# Fitting a nanobody to the strands of a jacalin-type lectin domain

A protein surface that mixes exposed aromatic and aliphatic side chains with charged ones poses a double problem. A binder must cover the nonpolar groups while leaving the polar ones either in water or with new partners. The target here, a jacalin-type lectin domain-containing protein from Oscillatoriophycideae, presents such a surface across its strands and adjoining loops.

Target sequence: MAIIKDSAGKQIQYVHGGLNPDGSQWCGEGFRAHKSWGGTYTIEFNRKFLKEPALMCTIYGDEEQTCQMSIAVVELFSFHFVCITSLPDIPCDCGFTFIAFGEI

The binder is a nanobody, whose framework carries the loops CDR1, CDR2 and CDR3.

Starting sequence: QVQLQESGGGLVQAGGSLRLSCAASGFTSSINSNGWYRQAPGKEREFVAWIFSSGFIQYADSVKGRFTISRDNAKNTVYLQMNSLKPEDTAVYYCARNDITDDYAEPYWGQGTQVTVSS

In silico complex, binder last:
Amino acid sequence: MAIIKDSAGKQIQYVHGGLNPDGSQWCGEGFRAHKSWGGTYTIEFNRKFLKEPALMCTIYGDEEQTCQMSIAVVELFSFHFVCITSLPDIPCDCGFTFIAFGEI
Amino acid sequence: QVQLQESGGGLVQAGGSLRLSCAASGFTSSINSNGWYRQAPGKEREFVAWIFSSGFIQYADSVKGRFTISRDNAKNTVYLQMNSLKPEDTAVYYCARNDITDDYAEPYWGQGTQVTVSS
Repeated sequence: MAIIKDSAGKQIQYVHGGLNPDGSQWCGEGFRAHKSWGGTYTIEFNRKFLKEPALMCTIYGDEEQTCQMSIAVVELFSFHFVCITSLPDIPCDCGFTFIAFGEI
Repeated sequence: QVQLQESGGGLVQAGGSLRLSCAASGFTSSINSNGWYRQAPGKEREFVAWIFSSGFIQYADSVKGRFTISRDNAKNTVYLQMNSLKPEDTAVYYCARNDITDDYAEPYWGQGTQVTVSS
């Protein structure tokens, strides 16, 4: 993760990461993560944001069905988020990457 | 003192229905997520159903289409309607709650209620 100052002198934190389908981390720092259930992942920020951060997630994998997978954020707070990877109508494990940023 | 109390378990024949309730008391946070796990003898505790703080609902594949989770915020109670019960649904059912604070999600568990499905 990194901390920068914007033009108004506010401190902005960004955290990025990549997760494998089993919930293990393959890149990034400043967070802890685990798979809660099939297709459901919890990411906890080591340092919380002031408010809910801006968050972008995208499916990333090398499986045949990767292009049919989607990711949705189902909880987003200053200290963590929860997301679900799925095929249509069926949660299914898949890797993904994310970027979170916001004021601290 | 915060507390989760399950009720509604019992003995039922296969094909039957039961409704479990989980009453929460003493909690002050208005933001929470809630759900159910179960544990059969000799097995690890497994996920059954969850309502996220956003309102999104997820079920385990083994119960999808047969079980329905719901909650009544005015009564601070979470329900699990279990239809078309099978002997493999026999387990102790635990309600669980994550209470959302400014800094973390605080987990809580109930004591469990036995559900036994006879063939």

Every structure here is a prediction, and every binding outcome is inferred from those structures rather than measured. Each variant is built on and compared with the incumbent, the best design so far. Swaps come in pairs, so an outcome belongs to both together.

## CDR2 and its flanking loops

The first variant combines I31L in CDR1 with S53R in CDR2, and predicted binding is weaker. Binder S53 hydrogen-bonds to target E75 through both backbone and side chain. Arginine trades those bonds for a salt bridge to target E52 and a bond to the backbone of target L76. Meanwhile, leucine only grazes target F77, where isoleucine packs. The new contacts apparently do not repay the losses, and the starting design remains the incumbent.

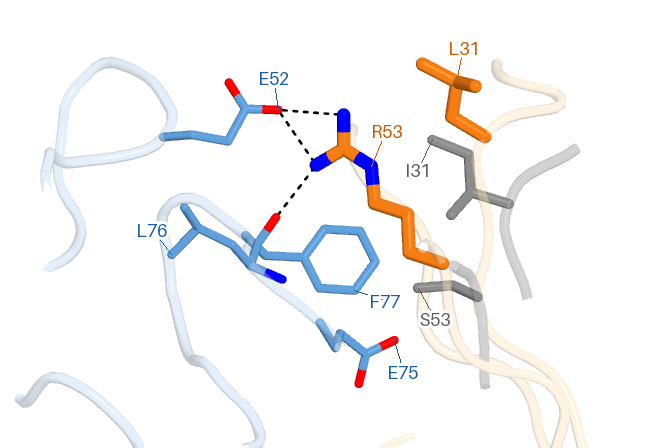
S53R and I31L near target E52, E75, L76 and F77, with old side chains gray, new ones orange and target residues blue. Dashes in these pictures mark polar contacts in a single prediction; the discussion ignores those that don't recur across predictions.

Pairing F56K with Q58L, both in CDR2, is predicted to impair binding severely. In the incumbent, F56 covers target V74 and I84, while binder Q58 hydrogen-bonds to target T40 and the G38 backbone. The variant has no reliable placement, plausibly because it offers charge to a nonpolar patch and hydrocarbon to polar partners.

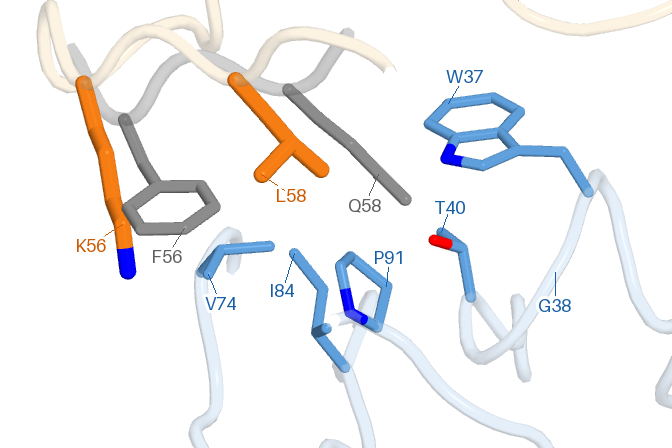
Q58L and F56K with target W37, G38, T40, V74, I84 and P91.

With S33Y in CDR1 and F56M in CDR2, predicted affinity is much lower, and the binder's position becomes uncertain. Methionine is nonpolar but flexible, and may cover target V74 and I84 less well than a flat ring. Tyrosine could also crowd target E75, which the original serine just brushes.

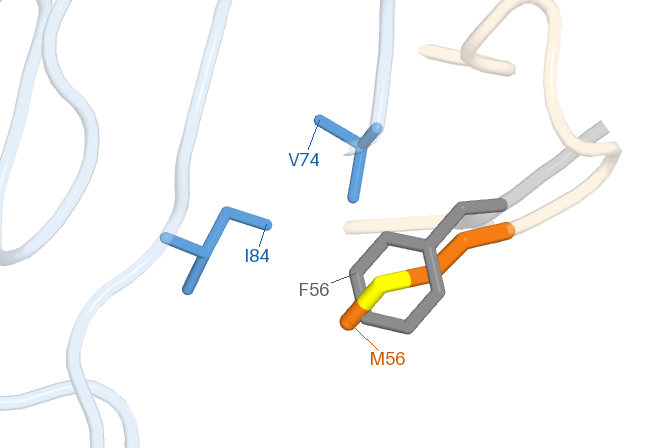
F56M beside target V74 and I84.

The variant carrying F52M in CDR2 and D102M in CDR3 underperforms badly in silico. Binder F52 normally sits among target W37, T40, V74, E75, V82 and I84, and the backbone of binder D102 bonds to target S78. No dependable complex emerges, and removing so central a ring is a likely contributor.

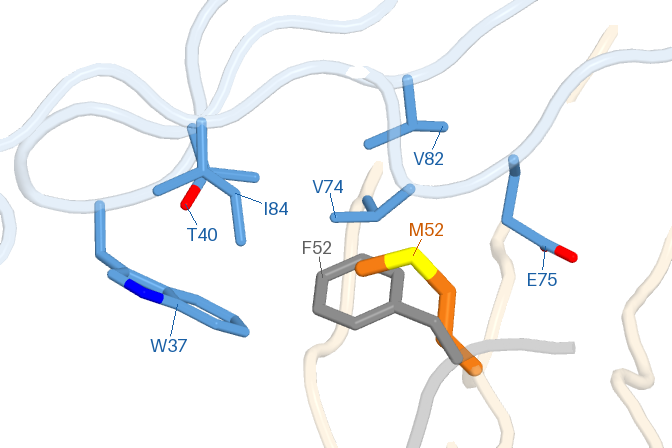
F52M among target W37, T40, V74, E75, V82 and I84.

S33G in CDR1 and D103E in CDR3 leave predicted binding about the same, so neither is kept. Glycine makes no lasting contact. The salt bridge from binder D103 to target K48 disappears, and glutamate instead bonds through its backbone to target R32. That bridge seems replaceable, as exposed ion pairs often are.

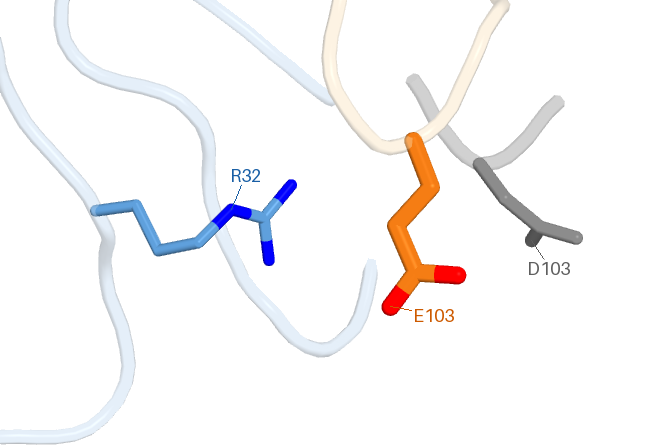
D103E near target R32, with the old binder laid onto the new pose.

Introducing S54L in CDR2 and D103L in CDR3 has a strongly negative predicted effect. Leucine can reproduce neither the serine's hydrogen bond to the backbone of target V74 nor the aspartate's bridge to target K48, and the binder finds no convincing fit. Since the previous variant tolerates losing that bridge, suspicion falls more on S54L.

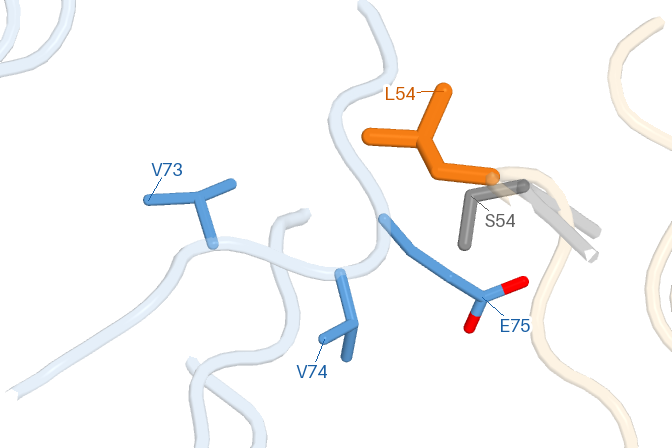
S54L beside target V73, V74 and E75.

## Around target W37 and V74

W50N in CDR2 with Y104F in CDR3 lowers predicted affinity. Asparagine still rests against target W37, and phenylalanine skims target F79 much as tyrosine does, but binder Q58 loses its bond to the backbone of target G38. That loss, along with asparagine's smaller packing surface, may explain the decline.

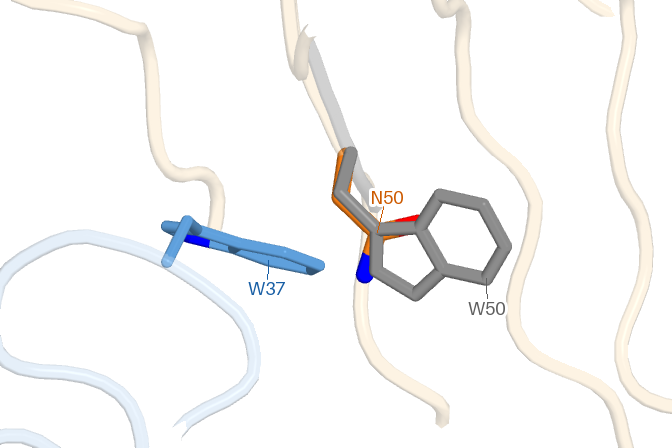
W50N next to target W37.

When S33R in CDR1 accompanies F52L in CDR2, predicted binding is far weaker. There is no trustworthy arrangement to inspect, but leucine may fail to span the surface from target W37 to V82 as phenylalanine does. Any attraction between the arginine and target E75 appears insufficient to compensate.

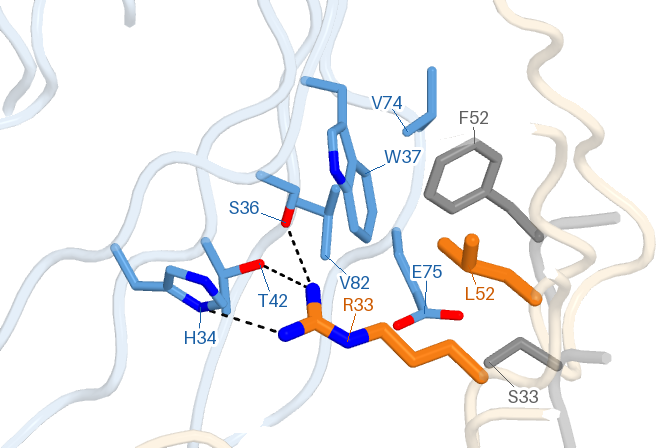
F52L and S33R with target residues including W37, V74, E75 and V82.

The CDR2 swaps W50K and Q58L are predicted to impair binding greatly, leaving the docking unresolved. Both original residues lie against target W37. Lysine replaces a broad aromatic face with a flexible, charged chain, and leucine again removes glutamine's hydrogen-bonding amide. Either could undermine this end of the interface.

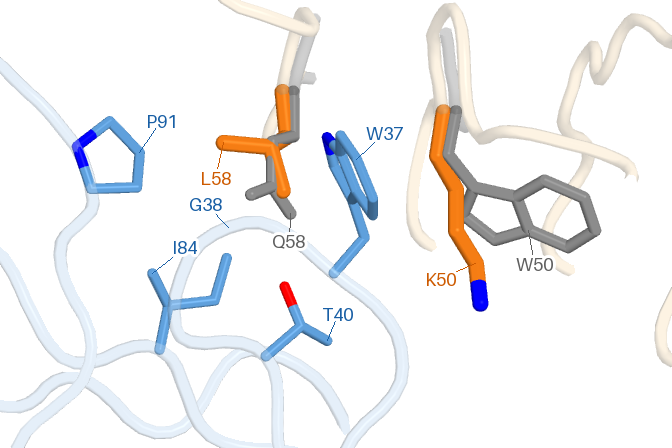
Q58L and W50K with target W37, G38, T40, I84 and P91.

For F56D in CDR2 plus A105Q in CDR3, the predicted effect is sharply negative, with no well-defined complex. Binder A105 has only glancing contact with target F79 and H80, whereas binder F56 covers target V74 and I84. Stripping water from a carboxylate against those nonpolar side chains would probably be costly.

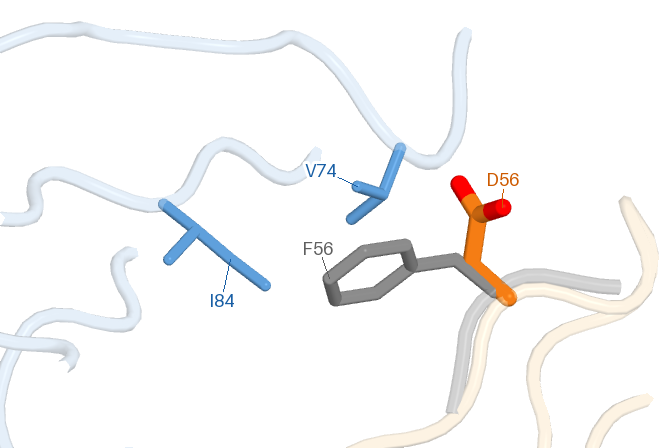
F56D near target V74 and I84, with the variant laid onto the earlier design's pose.

## The CDR2 turn and CDR3

Together, S53Y and S54L in CDR2 make predicted affinity far lower. The incumbent's serines hydrogen-bond to target E75 and the V74 backbone, holding the turn close to the strand. The variant cannot be placed with confidence, perhaps because bulky side chains prevent that approach.

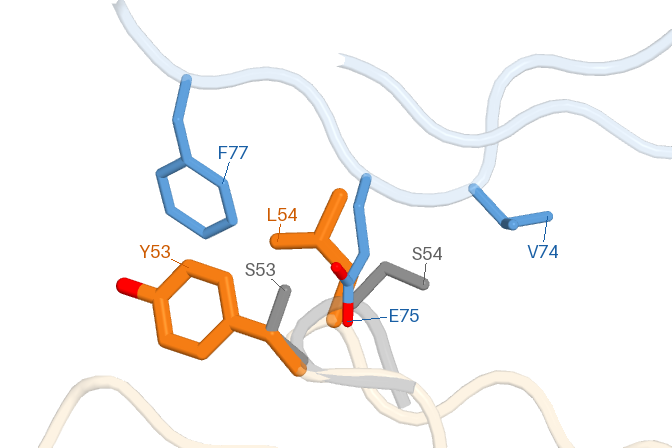
S53Y and S54L near target V74, E75 and F77, with the variant laid onto the earlier design's pose.

The predicted effect of I100T and D102N, both in CDR3, is roughly neutral. Threonine keeps isoleucine's contact with target F77 but not F79. Asparagine takes up target F79, and its backbone bonds to target K48 instead of S78. Elsewhere, new hydrogen bonds to target V74, E75 and L76 may offset packing lost at target W37 and F77. The starting design is still the incumbent.

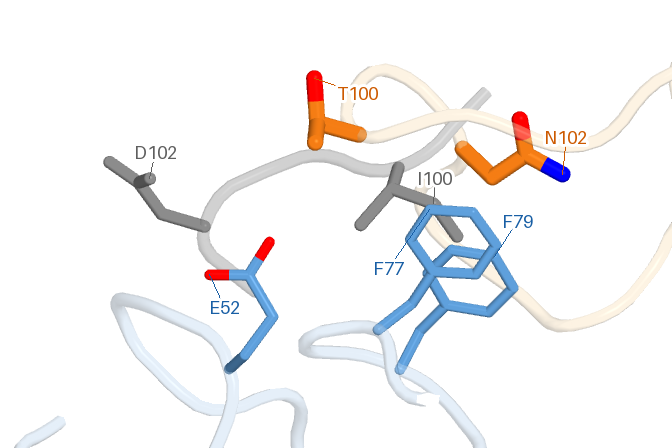
I100T and D102N near target E52, F77 and F79, with the old binder laid onto the new pose.

A variant with S53A in CDR2 and I100R in CDR3 outperforms the incumbent in silico, and both swaps are carried forward. Alanine gives up the hydroxyl's bond to target E75 but retains the backbone bond and the packing against target F77. Arginine leaves target F77, stays against F79 and forms a salt bridge with target E44. Its long chain and charged tip seem suited to a spot where a ring neighbors an acid.

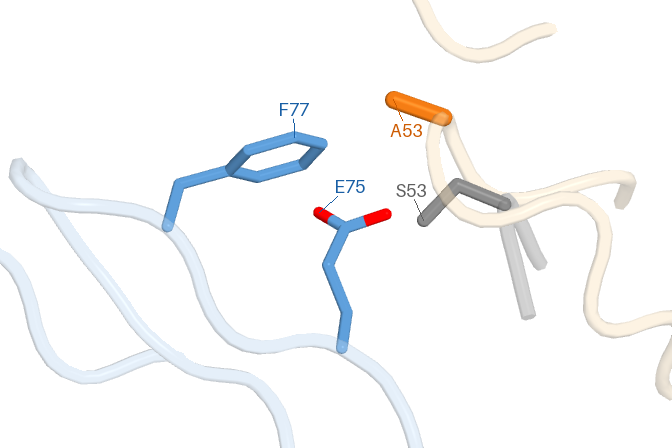
S53A beside target E75 and F77.

On this new incumbent, S54Y in CDR2 and R100P in CDR3 weaken predicted binding greatly. The binder shifts, and tyrosine loses the serine's hydrogen bonds to target V74 and E75. Proline meets target F77 but cannot bridge to target E44. Disturbing both loops' anchors probably accounts for the drop.

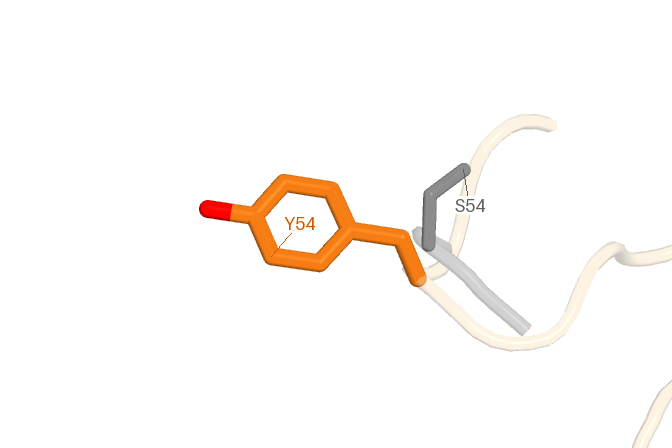
S54Y, with the old binder laid onto the new pose.

Predicted affinity is much lower with the CDR2 swaps F52W and A53H, and no credible binding geometry results. In the incumbent, F52 fits against target W37, T40 and V82, and binder A53 against target F77. Both replacements are larger, suggesting that this region is easily overfilled even when aromatic character is preserved.

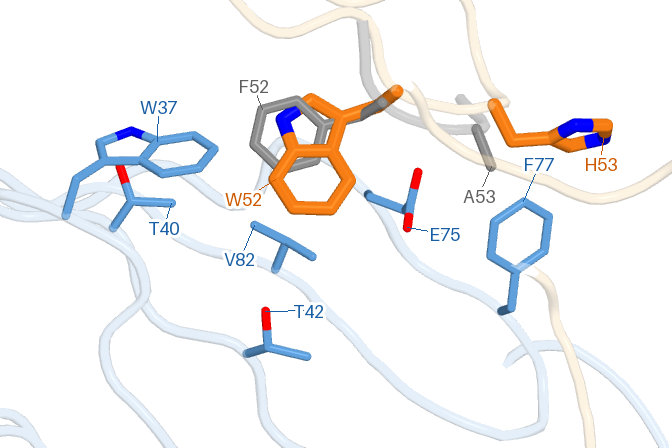
F52W and A53H near target W37, T40, T42, E75, F77 and V82, with the variant laid onto the earlier design's pose.

## Along target E75 to H80

I31Y in CDR1 and P107K in CDR3 are predicted to improve binding, and this variant becomes the incumbent. Where isoleucine packs only against target F79, tyrosine lies against target E75, F77, F79 and H80 and hydrogen-bonds to E75 and H80. A ring with a polar tip plausibly matches this mixed patch. Binder position 107 has no persistent contact before or after, though it might act indirectly, since binder D102 gains a salt bridge to target K48.

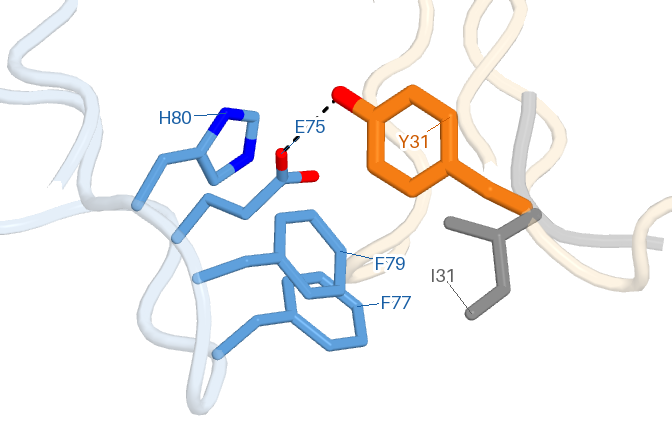
I31Y among target E75, F77, F79 and H80.

Adding T101M and A105N in CDR3 makes predicted binding stronger, and both are retained. Alanine scarcely reaches target E44, whereas asparagine packs against it, bonds to it through the backbone and also hydrogen-bonds to target H80. These gains appear to outweigh the loss of binder D102's bridge to target K48. Neither threonine nor methionine holds a target contact, so the contacts reveal no role for T101M.

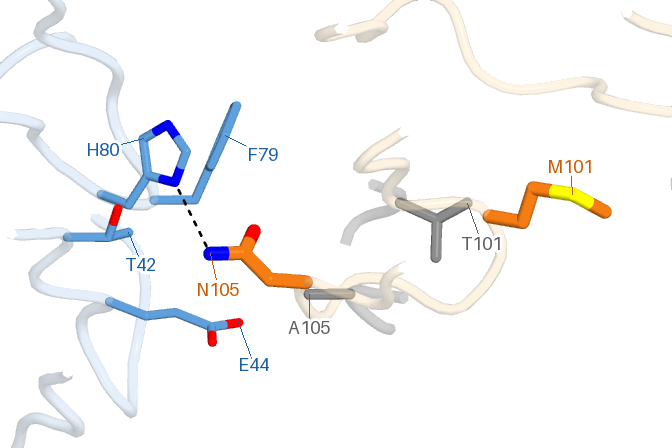
A105N and T101M with target T42, E44, F79 and H80.

With A53N and S54K in CDR2, the variant underperforms by a wide margin in silico and is set aside. The binder moves, and both positions lose their hold on the target, including their backbone bonds to target E75. Binder Y31 also loses its bonds to target E75 and H80. Enlarging the turn seems to displace contacts well beyond it.

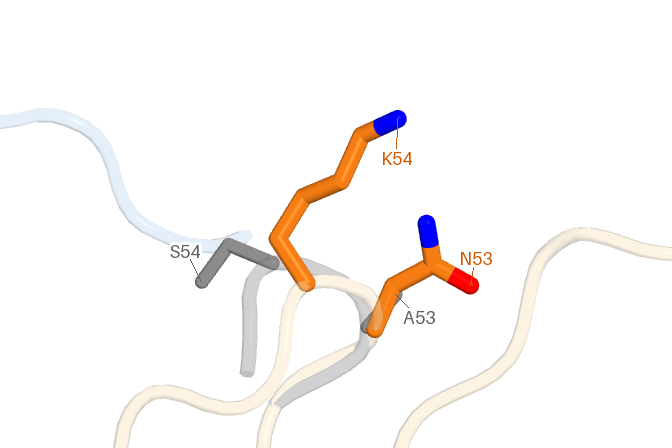
S54K and A53N, with the old binder laid onto the new pose.

## The whole interface

The best design carries I31Y, S53A, I100R, T101M, A105N and P107K. Its predicted binding is far stronger than that of the starting design, and its interface is modelled with confidence.

Final sequence: QVQLQESGGGLVQAGGSLRLSCAASGFTSSYNSNGWYRQAPGKEREFVAWIFASGFIQYADSVKGRFTISRDNAKNTVYLQMNSLKPEDTAVYYCARNDRMDDYNEKYWGQGTQVTVSS

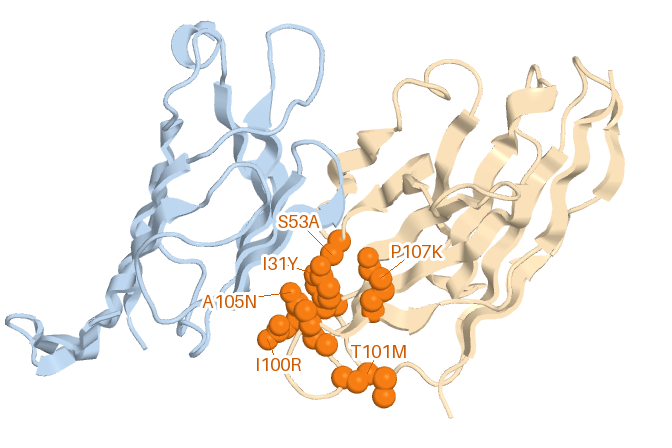
The whole final complex, with the target pale blue, the binder pale orange and side chains that differ from the start as orange spheres.

The predictions favor an aromatic core on the binder: Y37, F47, W50 and F52 around target W37, with binder F56 over target V74 and I84. Beside them, binder Q58 supplies an amide that bonds to target W37 and T40. The framework residues are untested, but every variant that replaces binder W50, F52, F56 or Q58 has lower predicted affinity.

At binder positions 53 and 54, the predictions favor small side chains, alanine or serine at 53 and serine at 54, which presumably let the backbone approach target E75. Around the rim, they favor residues that combine packing with a polar partner: binder Y31 at target E75, F77, F79 and H80, binder R100 at target E44 and F79, and binder N105 at target E44 and H80. Salt bridges to target K48 appear dispensable.

Although no swap is tested alone, the computed pattern argues against enlarging the CDR2 turn, reshaping the central phenylalanines, or placing charge against the target's nonpolar patch.